Mutating a minibinder against a Piscirickettsiaceae protein

The target is an RdRp catalytic domain-containing protein from Piscirickettsiaceae, possibly just one domain of it.

Target sequence: MNTLKNILAIFSIALLLSACGDDNATSNSDKVFKITGVFGIKLGDKGQGLPSGYINDNKPFDFTPNTAHKNFNSYTISVTPNTHMIYGIKMTSSSDLSKTSCKEQRDEIVKETLATLGDTSALKVSEDGNQWKIREDNQRSIIIDCELALTPKTRQLVMIVSDTSLSKLSYVEWSKHQDDITKPQ

Starting binder: MRRRRRLVVIKAYPPDGNPAYAVVPGDDVTAEELEKAGRKLFPLKIGDFPIYDDPEEVLAEIR

Structure prediction before any mutation:
Amino acid sequence: MNTLKNILAIFSIALLLSACGDDNATSNSDKVFKITGVFGIKLGDKGQGLPSGYINDNKPFDFTPNTAHKNFNSYTISVTPNTHMIYGIKMTSSSDLSKTSCKEQRDEIVKETLATLGDTSALKVSEDGNQWKIREDNQRSIIIDCELALTPKTRQLVMIVSDTSLSKLSYVEWSKHQDDITKPQ
Amino acid sequence: MRRRRRLVVIKAYPPDGNPAYAVVPGDDVTAEELEKAGRKLFPLKIGDFPIYDDPEEVLAEIR
């Protein structure tokens, strides 16, 4: 009488295999990325709790991280204007750090990020003295940097996790909106 | 009478590059016009366009 429970267990296993297998077996998606998101936010997901309709992608939205990090006090997402897909995740510290303190915090974040990613052999990791970049197929990136702050001689720690194809989509949607509001009907 | 132009710095975070900056006139320019200018200058960016009212301080720090 509980044949449906056994069928559901088989379907649950198939769904797990379909999630991983669809990515691998279909090969319709270009690839499965190792850089997927951060702080409980996933690139390519639809932003939740946002206004309906066109959203200016210049206006980032705050989110509550699943686990807050001591070095960050601001957590925001950027979404594509019409489709509301998350293309950027940005974390920042306070904007009053010394250059030395910011670099120490940056290096801590870099170490933790690399540890979380695990095997980075397929990633391009580079550092230019100011900014760390972790890139995947020129489509996804993690940037960790000590940015200029408004107060002279101060820095702000910035971490950005982003998807280039979705950033391109954001521009396409913005551009279509500009055409729509200036086009004679 | 004197030409004292307000200059501002538009900052952008490109998805795969270093932060980028542009110095633009800010006199008689609305926030919407600055945003549109920023989007044309930086088509691929993450999030907002931070605006700095003092370009000398910004330029001194990005060197």
């Amino acid at each position: 009488m509980n044949t449906l429970k056994n069928i559901l267990a088989i379907f649950s296993i198939a769904l797990l295999l379909s999630a991983c297998g669809d990515d691998n077996a279909t090969s319709n998606s270009d690839k499965v990325f190792k850089i997927t998101g951060v702080f409980g936010i996933k690139l390519g997901d639809k932003g939740q709790g946002l206004p309906s309709g066109y959203i200016n992608d210049n206006k980032p939205f705050d989110f509550t991280p699943n686990t807050a990090h001591k070095n960050f006090n601001s957590y925001t997402i950027s979404v594509t204007p019409n489709t509301h897909m998350i293309y950027g995740i940005k974390m920042t510290s306070s904007s009053d750090l010394s250059k030395t303190s910011c670099k120490e915090q940056r290096d801590e974040i870099v170490k933790e990020t690399l540890a979380t990613l695990g095997d980075t052999s397929a990633l391009k990791v580079s550092e230019d003295g100011n900014q760390w970049k972790i890139r995947e197929d020129n489509q996804r990136s993690i940037i960790i940097d000590c940015e200029l702050a408004l107060t002279p001689k101060t820095r702000q720690l910035v971490m950005i996790v982003s998807d280039t194809s979705l950033s391109k989509l954001s521009y396409v949607e913005w551009s279509k909106h500009q055409d729509d509001i200036t086009k004679p009907q | 009478m004197r030409r004292r132009r307000r200059l501002v710095v538009i900052k952008a975070y490109p998805p795969d590059g270093n932060p980028a900056y542009a110095v633009v006139p800010g006199d008689d320019v609305t926030a919407e016009e600055l945003e549109k200018a920023g989007r044309k200058l930086f088509p691929l960016k993450i999030g907002d366009f931070p605006i700095y009212d003092d370009p000398e301080e910004v330029l001194a720090e990005i060197r």

Every structure and binding change described here is a computational prediction, not an experimental observation.

Q: I'm deciding whether to order the binder's P15R mutant. Does it bind better or worse than its parent, the starting design?

A: Far worse, by prediction, so the parent stays. Binder P15 lies in a loop and hydrogen-bonds through its backbone to target S141. With arginine there, no reliable complex emerges. Proline is compact and restricts the backbone, so a long, charged replacement may crowd the site or loosen the loop.

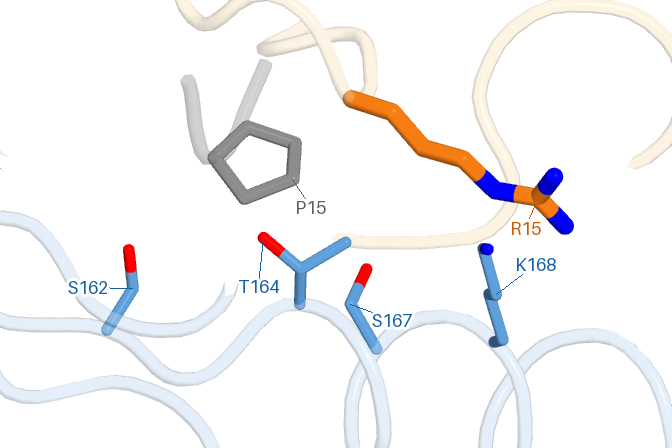
P15R laid onto the parent's pose near target S162, T164, S167 and K168, with the old side chain gray, the new one orange and target residues blue. Each close-up shows one of several predicted models, with close polar atoms joined by dashes; the text goes by what most predictions agree on, which may be fewer bonds.

Q: Should P19I/V23I be considered a gain-of-binding mutant?

A: Yes, it is predicted to gain binding, and it becomes the parent. Binder loop residue P19 only grazes target Q131 and D145, whereas isoleucine rests against both. Strand position 23 has no lasting target contact before or after. Binder R39 loses its hydrogen bond to target S170 and its contact with Y171. Fuller packing at 19 is a plausible cause of the gain, but neither mutation is tested alone.

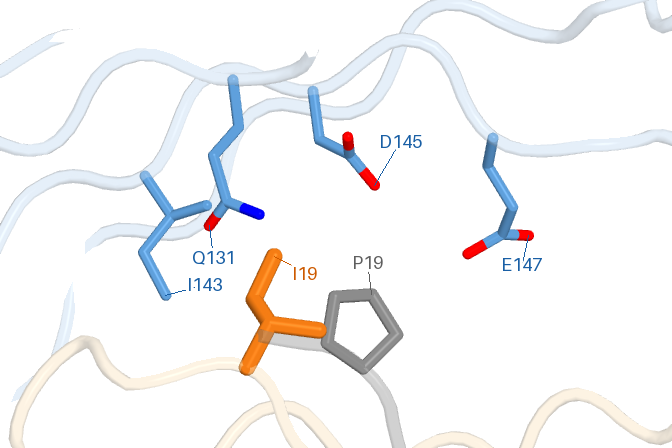
P19I with target Q131, I143, D145 and E147.

Q: Can L44T be regarded as beneficial for engaging the target?

A: No, it is computed to be detrimental and is not kept. Binder L44, in a loop, lies against target K168, and the smaller, polar threonine touches both S167 and K168. Some contacts form elsewhere, including one from binder I46 to target G88, but binder K45 loses its salt bridge to target D57. That loss may outweigh the additions.

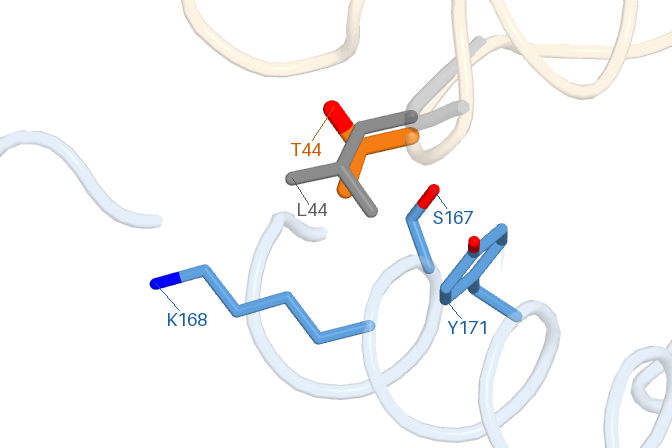
L44T with target S167, K168 and Y171.

Q: Would D16E/E57L bind better or worse than the parent?

A: Predicted binding drops sharply, and the parent stands. Binder loop residue D16 only brushes target R135, while E57, in the second helix, leans on target L148. Lengthening one acid and giving L148 a hydrophobic partner both sound mild, yet the mutant cannot be placed on the target with confidence. The old contacts do not explain this or show which mutation is responsible.

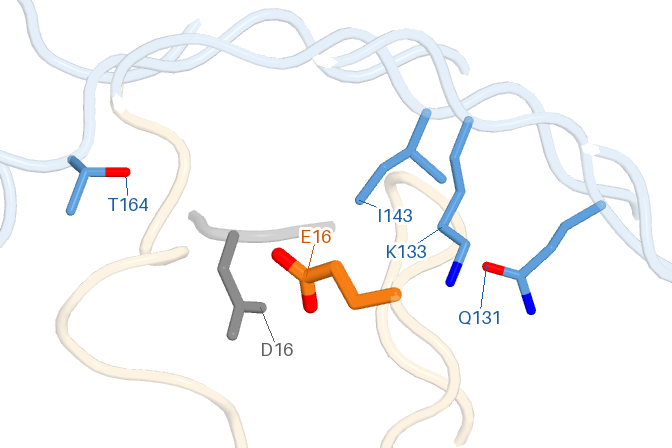
D16E laid onto the parent's pose, with target Q131, K133, I143 and T164.

Q: Does I46V count as a gain-of-binding mutation?

A: No, the model predicts a large loss, so it is dropped. Binder loop residue I46 nestles against target Y87, I160 and S162. Valine, one carbon shorter, leaves this largely hydrophobic patch and only skims target N58. The binder also loses L44's contact with target K168 and K45's salt bridge to target D57. In this parent, the extra carbon seems to help seat the whole loop.

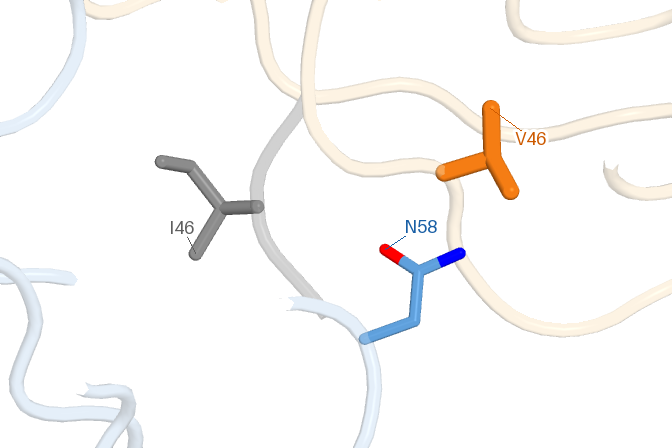
I46V and target N58, with the old binder laid onto the new pose.

Q: Is Y13E/E61D beneficial for target engagement?

A: No, it is predicted to be severely detrimental, and the parent is unchanged. Binder loop residue Y13 hydrogen-bonds to target D145 and E147 and lies against them and I160. Binder E61, in the second helix, touches target L148 and forms a salt bridge with R155. The mutant yields no dependable pose. Glutamate at 13 would put a negative charge beside target acids, and aspartate at 61 might fall short of R155. Either could be the cause.

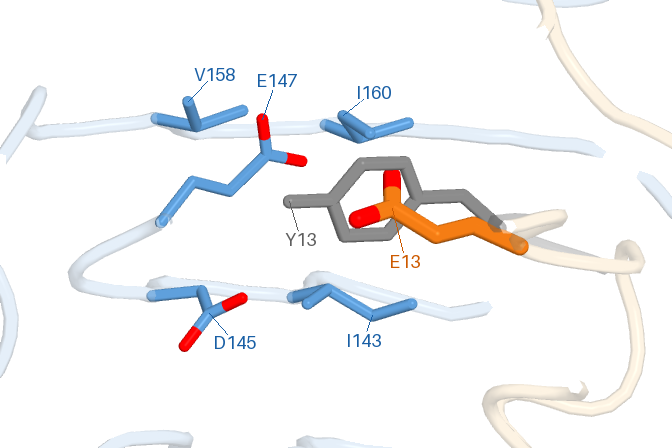
Y13E with target I143, D145, E147, V158 and I160.

Q: If I order P15L/F49I, should I expect better or worse binding than the parent's?

A: Expect much worse, and keep the parent. Binder P15 here sits against target T164 and S167 while bonding to S141 through its backbone. Binder loop residue F49 makes only glancing contact with target N58. The model finds no convincing complex for the mutant. The earlier P15R result makes the missing proline a suspect, although F49I may contribute.

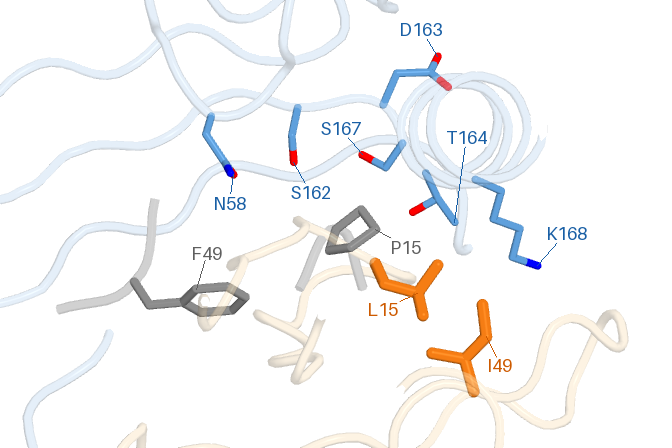
P15L/F49I with target N58, S162, D163, T164, S167 and K168.

Q: Should P15Q be classed as a gain-of-binding mutation?

A: No, it loses heavily in predicted binding and is set aside. Glutamine replaces the binder proline that meets target S141, T164 and S167, and the binding mode becomes uncertain. Glutamine is neutral, so charge alone cannot explain the losses at this position. Arginine, leucine and glutamine are all larger and more flexible than proline, which suggests a need for its compact ring.

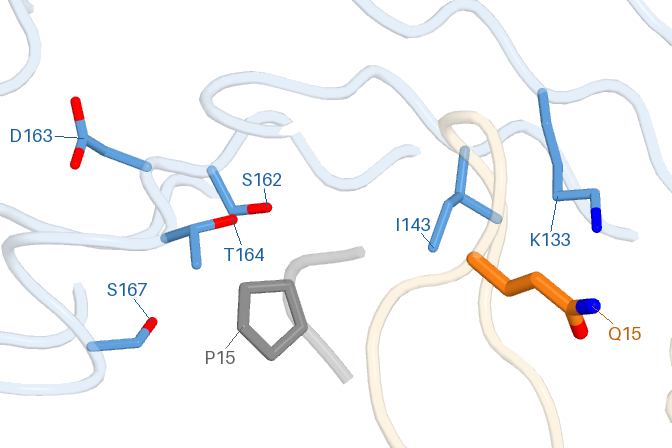
P15Q laid onto the parent's pose, with target K133, I143, S162, D163, T164 and S167.

Q: Can L44W be counted as beneficial for engaging the target?

A: No, the calculation finds it detrimental, and it is not carried forward. Tryptophan keeps the binder leucine's contact with target K168 and also reaches Y171, but binder I19 loses touch with target D145. The bulky ring may gain local contact at the cost of fit elsewhere.

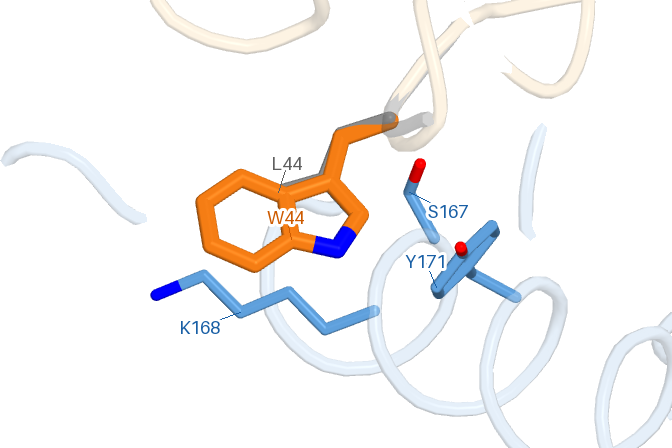
L44W with target S167, K168 and Y171.

Q: Is K45P a better or worse binder than the parent?

A: Worse; modelled binding drops, and the parent remains. Binder loop residue K45 forms a salt bridge with target D57 and a hydrogen bond to N58. Proline gives these up and makes a backbone hydrogen bond to target Y87. Other contacts shuffle: binder G17 gains a backbone bond to target R135, while binder P15 loses target S141 and T164, and binder R39 loses target W174. The new contacts apparently do not make up for the old.

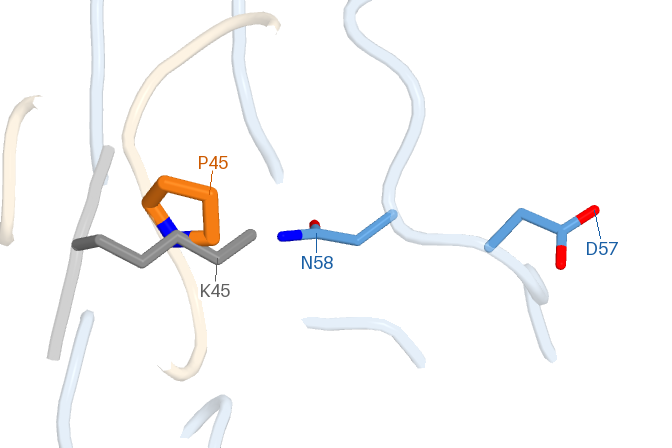
K45P with target D57 and N58.

Q: Does L44T/K45A qualify as a gain-of-binding mutant?

A: Yes, it gains predicted binding and becomes the parent. The binder shifts on the target. Position 44 leaves target K168, and its threonine settles against S170 and Y171, with a backbone hydrogen bond to Y87. Alanine at 45 gives up the lysine's bonds to target D57 and N58 and only brushes S78 and Y87. Binder P15 trades its backbone bond with target S141 for one with S162, binder Y13 reaches target V158, and binder R39 loses its salt bridge to target D57.

L44T alone was unfavorable, so its effect depends on its neighbor. A small residue at 45 may let the loop reseat, but without a K45A single mutant it is unclear whether the threonine is needed.

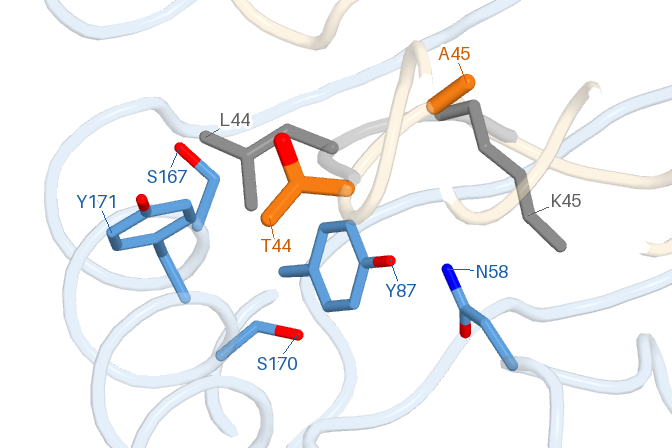
L44T/K45A with target N58, Y87, S167, S170 and Y171, the old binder laid onto the new pose.

Q: Would K11R/R39Y be beneficial for engaging the target?

A: No, it is computed to be highly detrimental and is discarded. Binder K11, on the first strand, forms salt bridges with target D145 and E147. Binder R39, in the first helix, lies along target D57 and N58 and hydrogen-bonds to the D57 backbone. No trustworthy pose survives the mutations. Arginine keeps the charge at 11 but has a broader tip, while tyrosine at 39 removes a positive charge near an acid. Their effects cannot be separated.

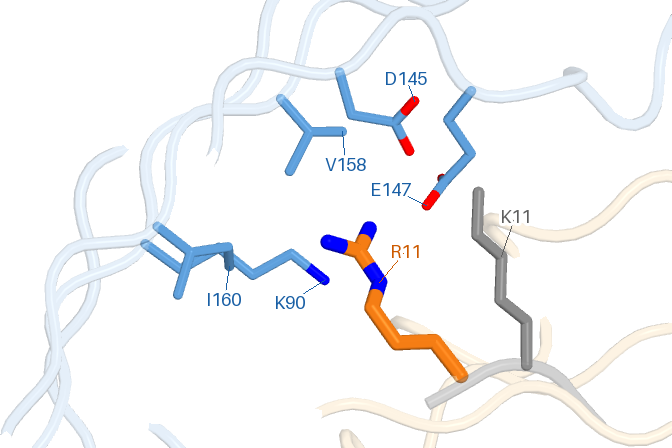
K11R laid onto the parent's pose, with target K90, D145, E147, V158 and I160.

Q: I'm weighing an order for P50T. Does it bind better or worse than the parent?

A: Better; predicted binding improves, and this is the new parent. Binder P50, on the third strand, rests against target E147. Threonine keeps that contact and adds a hydrogen bond to the same residue. Unlike proline, it can donate hydrogen bonds, and its branched side chain suits a strand. The added bond probably explains the gain.

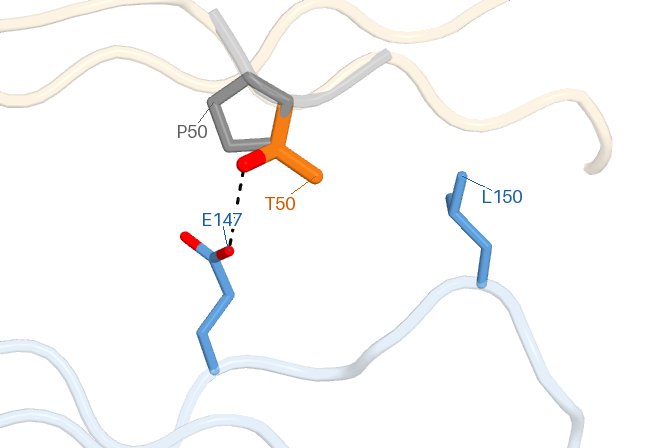
P50T with target E147 and L150.

Q: Should L7R/I46V be considered a gain-of-binding mutant?

A: No, predicted binding is about the same, and the parent is retained. Binder position 7, on the first strand, makes no consistent target contact with either side chain. Binder I46 lies against target Y87, G88, I160 and S162. Valine keeps G88 and I160 and picks up I89, while binder P15 now touches target Y87. I46V was very costly earlier, but here valine stays on the patch. The reseated loop may be more forgiving, though compensation by L7R cannot be excluded.

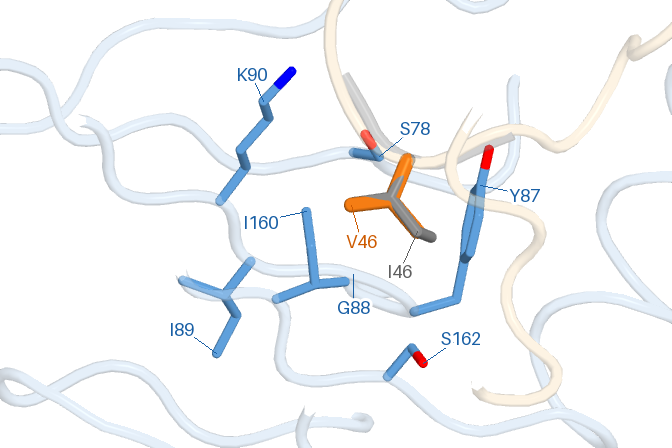
I46V with target S78, Y87, G88, I89, K90, I160 and S162.

Q: Can A45Q be regarded as beneficial for target engagement?

A: No, it is predicted to be strongly detrimental and is not adopted. Binder A45 sits lightly by target S78 and Y87. Glutamine makes a backbone hydrogen bond to Y87, but binder T44 stops resting against that tyrosine and binder I46 loses target S162. New contacts from binder Y13 to target E147 and binder R39 to target N58 do not offset this. In the shifted pose, a longer side chain at 45 seems to unsettle its neighbors.

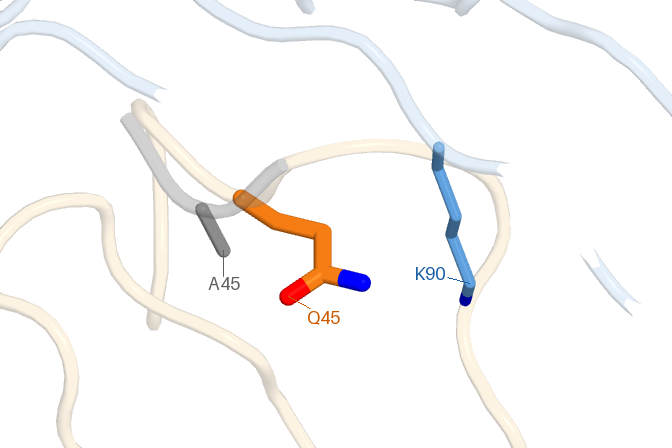
A45Q with target K90.

The best design overall carries P19I/V23I/L44T/K45A/P50T. It is predicted to bind far better than the starting design, with a confidently modelled interface.

Final binder: MRRRRRLVVIKAYPPDGNIAYAIVPGDDVTAEELEKAGRKLFPTAIGDFTIYDDPEEVLAEIR

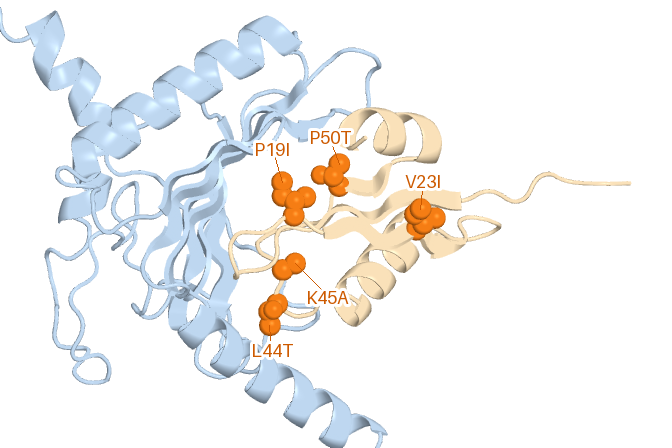
The whole final complex, with the target pale blue, the binder pale orange and side chains that differ from the start as orange spheres.

The predictions favor a binder that meets target D145 and E147 with positive charge and hydrogen-bond donors: lysine at binder position 11, tyrosine at 13 and threonine at 50. They also favor proline at 15, beside target S162 and S167, and a branched hydrophobic residue at 46 over target G88 and I160, with isoleucine the safer choice. Threonine at 44 and alanine at 45 work as a pair, with the loop backbone bonded to target Y87. At the edges, binder R39 meets target D57, binder Y52 lies against target L148 and L150, and binder E61 pairs with target R155. Isoleucine at 19 arrived with a predicted gain but is not among the final design's main contacts.

The models argue against larger, flexible residues at 15, tryptophan at 44 in the original pose, and glutamine at 45 once the loop has shifted. An acid at 13 and changes at 11, 16, 39, 49, 57 and 61 call for caution, although each was tried only in a double mutant.